The target was a DUF960 domain-containing protein from Bacillus. Its binding site consisted mostly of beta strands, bordered by loops, and mixed hydrophobic side chains with acidic ones.

Target sequence: MANELNISGVSPILLQHIKKWRLYRETDRDAIYTIELAAVYHSRTIVVLFKDVSAVTIRDMETLSDLSDGLLHIEMQPQGMYLVEEWEEQTFRFYCRQYEVTEVE

The binder was a nanobody, starting from this sequence: ELQLVESGGGLVQAGGSLTVSCAASGFTVSSNDMGWSRQAPGKERELVAYIAYSGKTKYEDTVKGRFTISRDNAKNTLYLQMNSLKPEDTAMYYCARLVPSPTGTAYWGQGTQVTVSG

Predicted starting complex, target first:
């Protein structure tokens, strides 16, 4: 008998490749930044918006743009933020307060 | 209807090896992203090994080079071969069918205990 449980903050998604990566503010009146990640998984496109991001680390832009079969890992932290990283090589790593996933197409 | 049954856990001395197995029914292992997670007493559950439906594998840093995830499609079974075991590997090991979701939902079995004595 398999069990279904909500795993706190764990959302492993294999990103076949990244279509878009953006870091931006919704308004110039605060320092709240959003990361938009558009990627292919299971031959479909998903868009993840990571809201109120901090401590952003990227190995380098070439490594990020060439990422193939990178595992997106999201883990809830004790302080109520999410740690977001490419699991194996940490091609990217940052914190966010919330995230939204939508499928495009 | 979905079942994941882990087995093969036990007591092993540090430096030893052990293979745990996960028999699946109600779905095809090779058509799904699968993984092994573990939870030690007082710790959060953590993913240690991952295999995509395509066969691509990924490992948590502390087990790289020691653990190998694999599957046997004829038996519909997932495996985790663990070598060079350390006391820190002591945990309940869970087989997981990973389902991409905004909430991080996964399916797993009841677990098999691995205890590594120093």
């Amino acid at each position: 008998m398999a069990n279904e449980l909500n795993i706190s903050g764990v959302s492993p998604i294999l990103l076949q490749h990244i279509k878009k990566w953006r870091l931006y503010r919704e308004t110039d009146r605060d320092a709240i930044y959003t990361i938009e990640l558009a990627a292919v998984y299971h031959s479909r496109t998903i868009v993840v918006l990571f809201k109120d991001v901090s401590a952003v680390t990227i190995r380098d832009m070439e490594t990020l743009s060439d990422l193939s079969d990178g595992l997106l890992h999201i883990e809830m932290q004790p302080q109520g933020m999410y740690l977001v990283e490419e699991w194996e090589e940490q091609t990217f790593r940052f914190y966010c307060r919330q995230y939204e996933v939508t499928e495009v197409e | 209807e979905l079942q994941l049954v882990e087995s093969g856990g036990g007591l092993v001395q540090a430096g030893g090896s052990l293979t745990v197995s996960c028999a699946a029914s109600g779905f095809t292992v090779s058509s799904n992203d699968m993984g092994w997670s573990r939870q030690a007493p007082g710790k959060e559950r953590e993913l240690v090994a991952y295999i995509a439906y395509s066969g691509k594998t990924k490992y948590e840093d502390t087990v790289k080079g020691r653990f190998t995830i694999s599957r046997d499609n004829a038996k519909n079974t997932l495996y985790l071969q663990m070598n060079s075991l350390k006391p820190e590997d002591t945990a309940m090991y869970y087989c997981a069918r990973l389902v991409p979701s905004p909430t991080g939902t996964a399916y797993w079995g009841q677990g098999t205990q691995v205890t590594v004595s120093g």

Residues are numbered sequentially along each chain, not by an antibody convention. All structures and outcomes here were computed, and none was measured. Each mutant was made from, and compared with, the best design so far, called the reference.

The first mutant changed leucine 98 to tyrosine and glycine 104 to alanine, both in CDR3, and was predicted to outperform the starting design by a large margin. Leu98 had rested against target Pro12, whereas tyrosine reached both Ser11 and Pro12. Gly104 had only grazed the target, but Ala104 made a backbone-to-backbone hydrogen bond with target Ser11. Binder Thr103 also met target Val101. A broader ring and a less flexible backbone may both have helped, though their effects were not separated. This mutant became the reference.

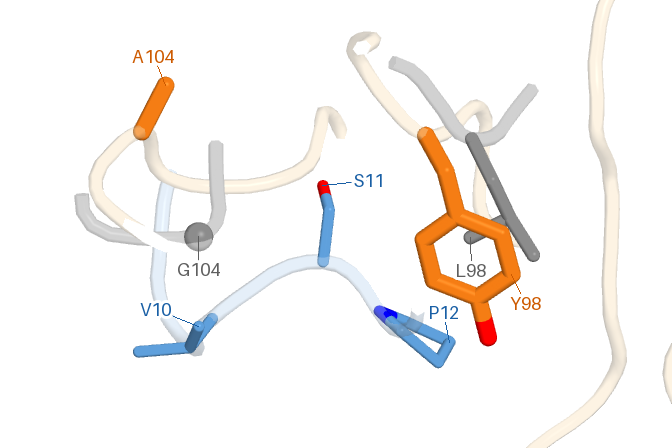
Leucine 98 to tyrosine and glycine 104 to alanine, with old side chains in gray, new ones in orange, and target Val10, Ser11 and Pro12 in blue. In every panel, a dashed line is a polar contact in that particular model; the text counts only contacts that most of the models share.

For aspartate 33 to glutamate in CDR1, paired with tyrosine 59 to phenylalanine in CDR2, predicted binding deteriorated. Position 33 lost its hydrogen bond to target His42, and the backbone at 59 lost its bond to target Glu88. The bond from binder Pro102 to target Tyr99 also disappeared. Glutamate preserved the charge, but its extra length may have misplaced the carboxylate. Neither mutation was kept.

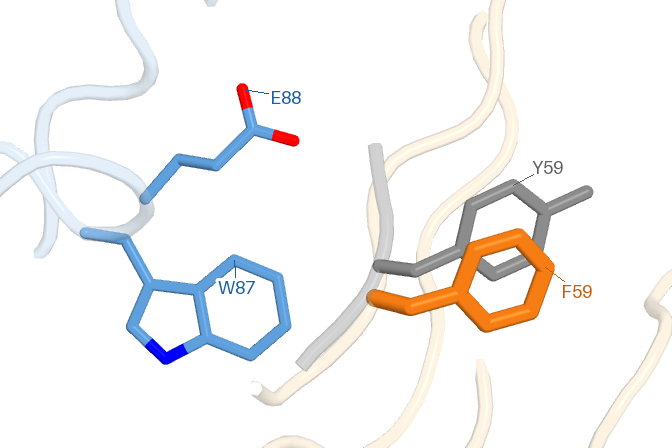
Tyrosine 59 to phenylalanine, beside target Trp87 and Glu88.

Next came serine 101 to glycine in CDR3, where modelled binding held. Neither residue had much contact with the target. Elsewhere, backbone hydrogen bonds to target Ser11 and Glu88 were lost while packing was gained, including binder Leu47 against target Pro12. These shifts may have offset each other, and the reference stayed.

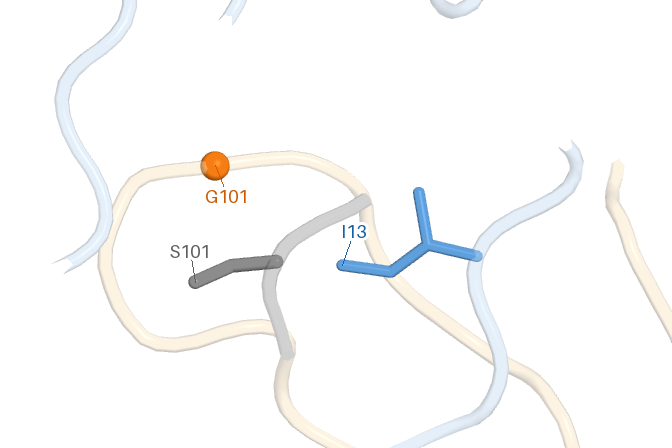
Serine 101 to glycine, with target Ile13.

With tyrosine 50 to serine and tyrosine 59 to asparagine, both in CDR2, the reference was predicted to be by far the better binder. Tyr50 had lain against target Pro12 and Leu71, while Tyr59 had bonded to target Glu88 through its backbone. The mutant could not be placed reliably on the target, so its contacts were unknown. Removing an aromatic ring from a hydrophobic patch was a plausible cause, but Asn59 may have contributed.

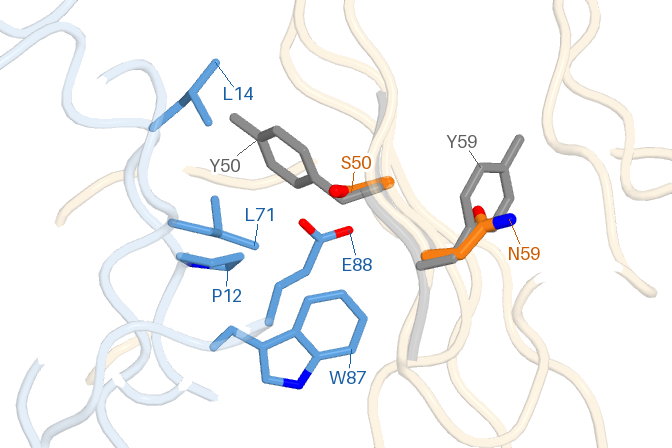
Tyrosine 50 to serine and tyrosine 59 to asparagine, laid onto the reference pose, with target Pro12, Leu14, Leu71, Trp87 and Glu88.

For tyrosine 53 to asparagine in CDR2, predicted binding was essentially unchanged. The ring had leaned on target His42, and the shorter asparagine found no lasting partner. That packing therefore seemed dispensable: a residue can touch the target yet contribute little. The reference kept Tyr53.

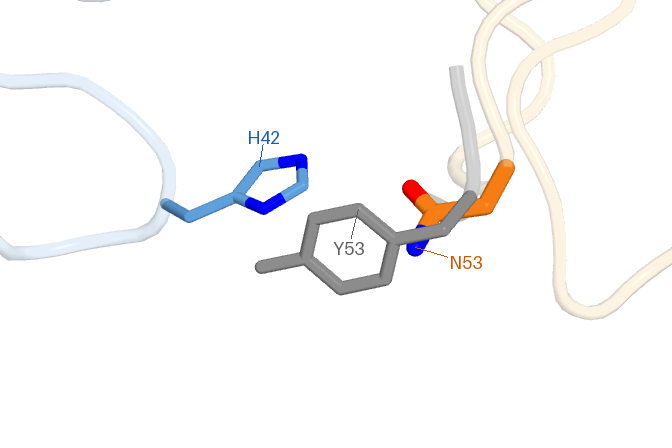
Tyrosine 53 to asparagine, near target His42.

The next mutation was lysine 58 to arginine in CDR2, and computed binding held steady. Both residues formed a salt bridge with target Glu88, bonded to the backbone of Asp69 and lay against Trp87. Arginine traded contact with target Leu14 for packing on Asp69 and Leu71. Either long, positive side chain apparently suited this acidic region, and Lys58 stayed.

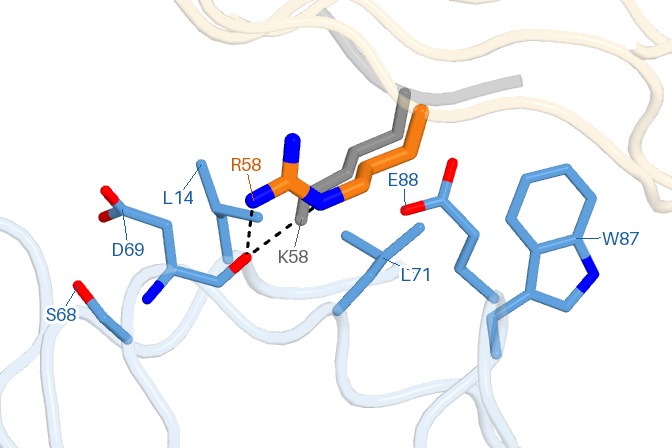
Lysine 58 to arginine, among target Leu14, Asp69, Leu71, Trp87 and Glu88.

A mutant carrying lysine 56 to arginine, also in CDR2, was expected to match the reference. Lysine had touched target Leu14 and Asp69; arginine kept the former contact and made a salt bridge with the latter. The cost of taking charged groups out of water may have cancelled the benefit of pairing them. The mutation was not retained.

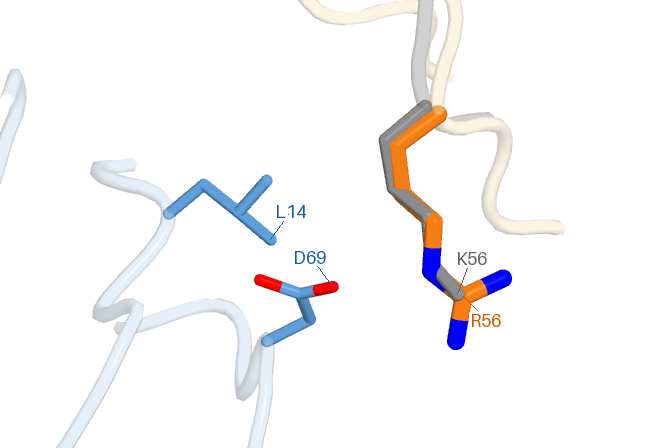
Lysine 56 to arginine, with target Leu14 and Asp69.

For tyrosine 53 to histidine, modelled binding remained about the same. Histidine preserved the packing against target His42 and added a hydrogen bond to it, while binder Lys64 gained a salt bridge with target Glu89. Since neither removing nor adding contacts had mattered, position 53 appeared tolerant. The reference was unchanged.

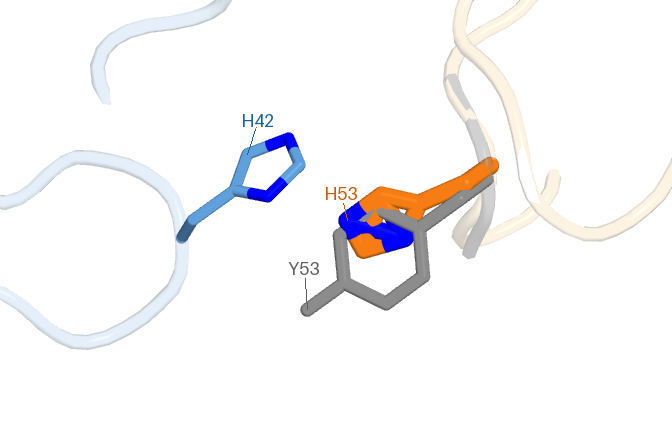
Tyrosine 53 to histidine, beside target His42.

Tyrosine 59 to phenylalanine was then made alone, and predicted binding held. The hydrogen bond to target Glu88 survived, as it came from the backbone and needed no hydroxyl. Although not carried forward, this mutant suggested that the earlier double mutant had suffered from Glu33, either alone or in combination with Phe59.

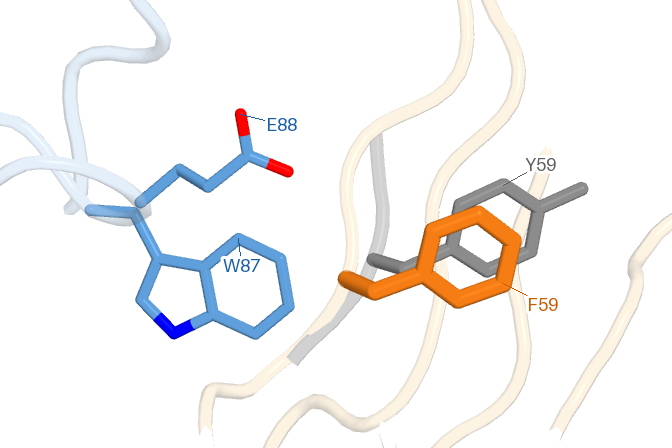
Tyrosine 59 to phenylalanine, with target Trp87 and Glu88.

When tyrosine 50 to valine was combined with lysine 58 to phenylalanine, the reference remained the better predicted binder. Val50 still reached target Leu71 but no longer Pro12. Phe58 packed broadly, including against target Leu14, Leu71 and Trp87, yet could supply neither the salt bridge to Glu88 nor the hydrogen bond to Asp69. Added packing apparently did not repay these losses, though neither mutation could be singled out.

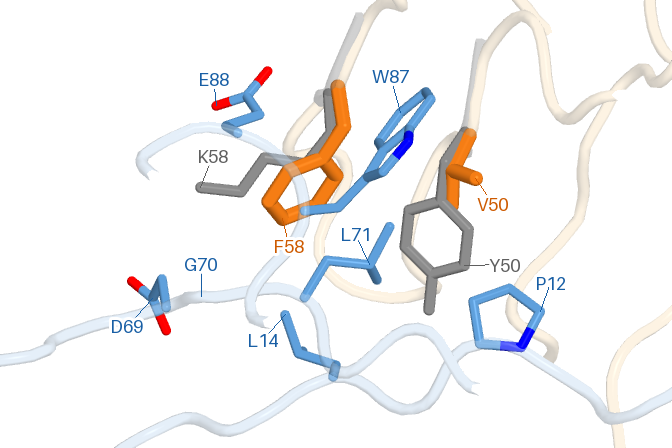
Tyrosine 50 to valine and lysine 58 to phenylalanine, with target Pro12, Leu14, Asp69, Leu71, Trp87 and Glu88.

For proline 102 to serine in CDR3, predicted binding improved. Proline had contacted target Ile13 and Val101 and made a backbone hydrogen bond to Tyr99, whereas serine only brushed the surface. The local contacts thus did not explain the gain. Elsewhere, binder Asp33 gained a hydrogen bond to target Tyr41 and packing against His42, so releasing proline's constraint may have let the nanobody settle differently. Ser102 entered the reference.

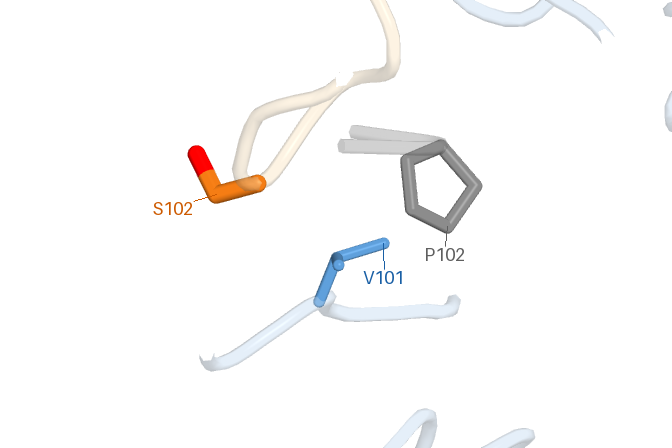
Proline 102 to serine, with the earlier binder laid onto the mutant's pose near target Val101.

Serine 101 to glutamate followed, and computed binding held. Serine had scarcely reached target Val101, while glutamate packed against and hydrogen-bonded to target Tyr41 and formed a salt bridge with Arg44. Desolvating and immobilizing a flexible, charged side chain may have cost as much as these contacts returned. Ser101 stayed.

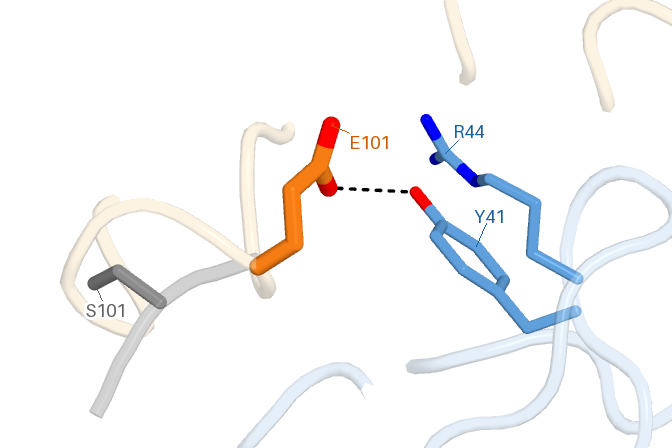
Serine 101 to glutamate, with target Tyr41 and Arg44.

With serine 101 to asparagine, the mutant was predicted to match the reference. Like serine, asparagine made only glancing contact with target Val101, consistent with a side chain that had little to do at the interface. It was not adopted.

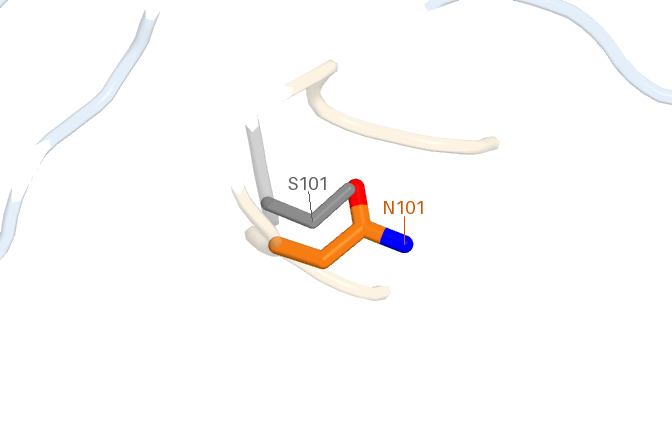
Serine 101 to asparagine, with no target residue close enough to be drawn.

For proline 100 to tyrosine together with serine 101 to threonine, both in CDR3, modelled binding deteriorated. Pro100 had sat against target Ile13 and Tyr41. Tyrosine kept Tyr41 and reached Ile46 and Val101, but lost Ile13, and binder Ala104 lost its backbone bond to target Ser11. Thr101 hardly touched the target. The tolerance of position 101 cast suspicion on the bulky Tyr100, although it was not tested alone. Both mutations were dropped.

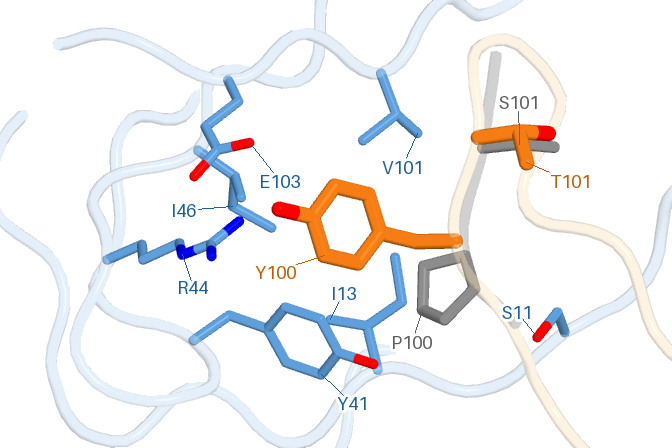
Proline 100 to tyrosine and serine 101 to threonine, with target Ser11, Ile13, Tyr41, Ile46 and Val101.

The next mutation was proline 100 to leucine, and predicted binding improved. Leucine retained target Ile13 and Tyr41 while adding Ile46 and Val101, suggesting that a branched aliphatic side chain fitted this hydrophobic cluster. The backbone of binder Ser101 now bonded to target Tyr99, and binder Ser102 to the backbone of target Val101. The bond between binder Ala104 and target Ser11 was lost here too, so that loss alone was unlikely to explain the previous result. Leu100 joined the reference.

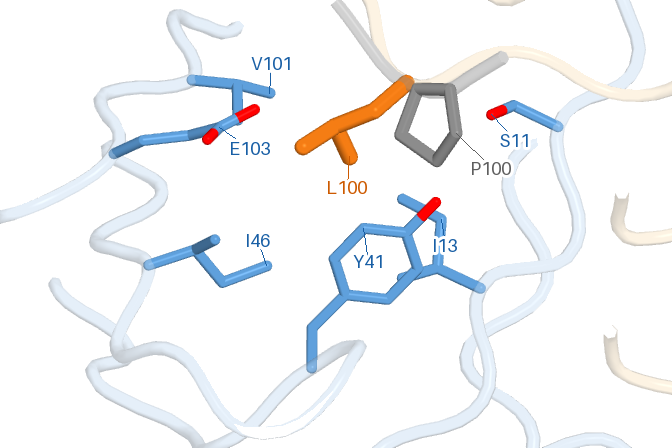
Proline 100 to leucine, among target Ile13, Tyr41, Ile46 and Val101.

A mutant with threonine 105 to glutamine in CDR3 was expected to bind about as well as the reference. Both side chains merely skimmed the target near Ile7 and Ser11. Nearby contacts shifted in both directions: binder Val99 gained a backbone bond to target Ser11, while binder Leu100 lost target Ile13. Thr105 was retained.

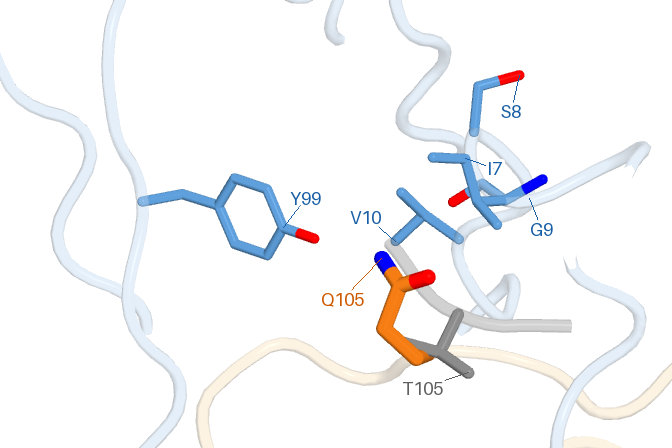
Threonine 105 to glutamine, near target Ile7, Ser8, Gly9, Val10 and Tyr99.

For serine 102 to methionine, computed binding deteriorated. Methionine lay against target Glu100 and Val101 but gave up serine's hydrogen bond to the Val101 backbone. Since serine had also ranked above proline, a small polar residue seemed to suit this position better than a nonpolar one. The reference kept Ser102.

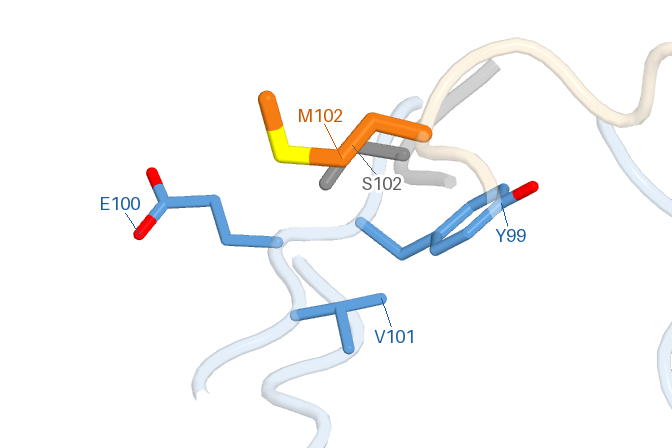
Serine 102 to methionine, with target Tyr99, Glu100 and Val101.

Then came tyrosine 107 to arginine in CDR3, and predicted binding worsened. Tyrosine had covered target Leu5 and Ile7, whereas arginine turned to target Glu4 and formed a salt bridge. A charge pair near the chain's end was probably a poor exchange for hydrophobic packing. Tyr107 stayed.

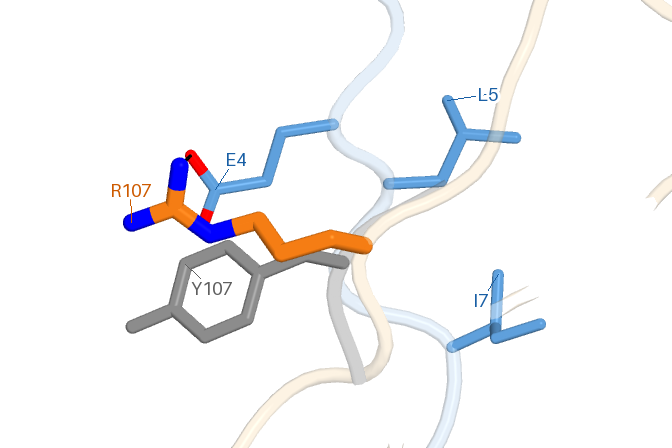
Tyrosine 107 to arginine, with target Glu4, Leu5 and Ile7.

With serine 101 to glycine, now between Leu100 and Ser102, the mutant was again predicted to match the reference. Position 101 lost its backbone bond to target Tyr99, and binder Ala104 lost its bond to target Val10. Meanwhile, binder Thr103 met target Tyr99, and binder Ser102 switched to bonding target Val101 through its own backbone. The loop seemed to absorb the change, which was not kept.

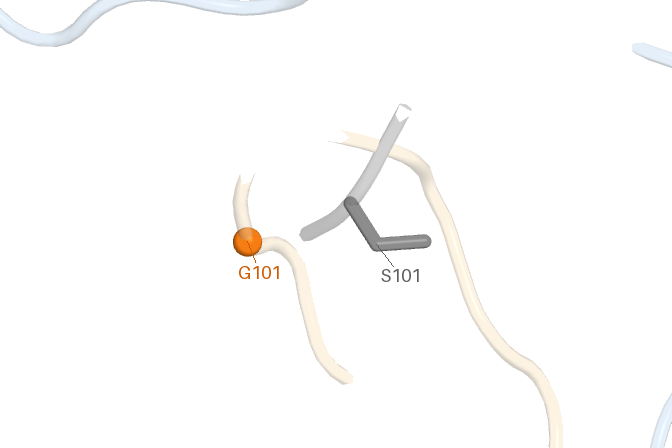
Serine 101 to glycine, with no target residue near enough to show.

The best design overall carried leucine 98 to tyrosine, proline 100 to leucine, proline 102 to serine and glycine 104 to alanine. It ranked far above the start in predicted binding, and its interface was modelled with confidence.

Final sequence: ELQLVESGGGLVQAGGSLTVSCAASGFTVSSNDMGWSRQAPGKERELVAYIAYSGKTKYEDTVKGRFTISRDNAKNTLYLQMNSLKPEDTAMYYCARYVLSSTATAYWGQGTQVTVSG

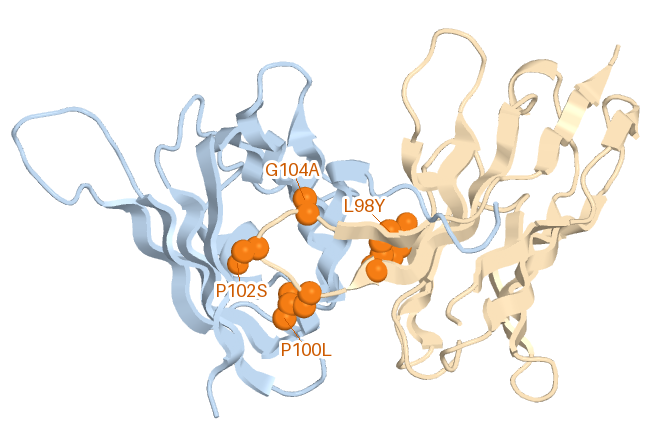
The whole final complex, with the target in pale blue, the binder in pale orange and side chains that differ from the start as orange spheres.

Against this target, the predictions favored a CDR3 that combined hydrophobic packing with hydrogen bonds to the target's backbone. That meant leucine at binder position 100, against target Ile13, Tyr41, Ile46 and Val101, and a small polar serine at 102. Binder Tyr98 and Ala104 were favored as a pair, beside target Pro12 and Val10 respectively, as was an aromatic Tyr107 over target Leu5 and Ile7.

Outside CDR3, they favored a short acidic residue at binder position 33 facing target Tyr41 and His42, tyrosine at 50 over target Pro12, Leu14 and Leu71, and lysine or arginine at 58 beside target Asp69 and Glu88. These preferences were less certain because the losses came from double mutants. Binder positions 53, 56, 101 and 105 tolerated the single mutations tried, and 59 accepted phenylalanine. The predictions argued against proline at 100 or 102, methionine at 102, arginine at 107 and, more tentatively, tyrosine at 100 or a small residue at 50. An extra salt bridge was never enough to improve predicted binding.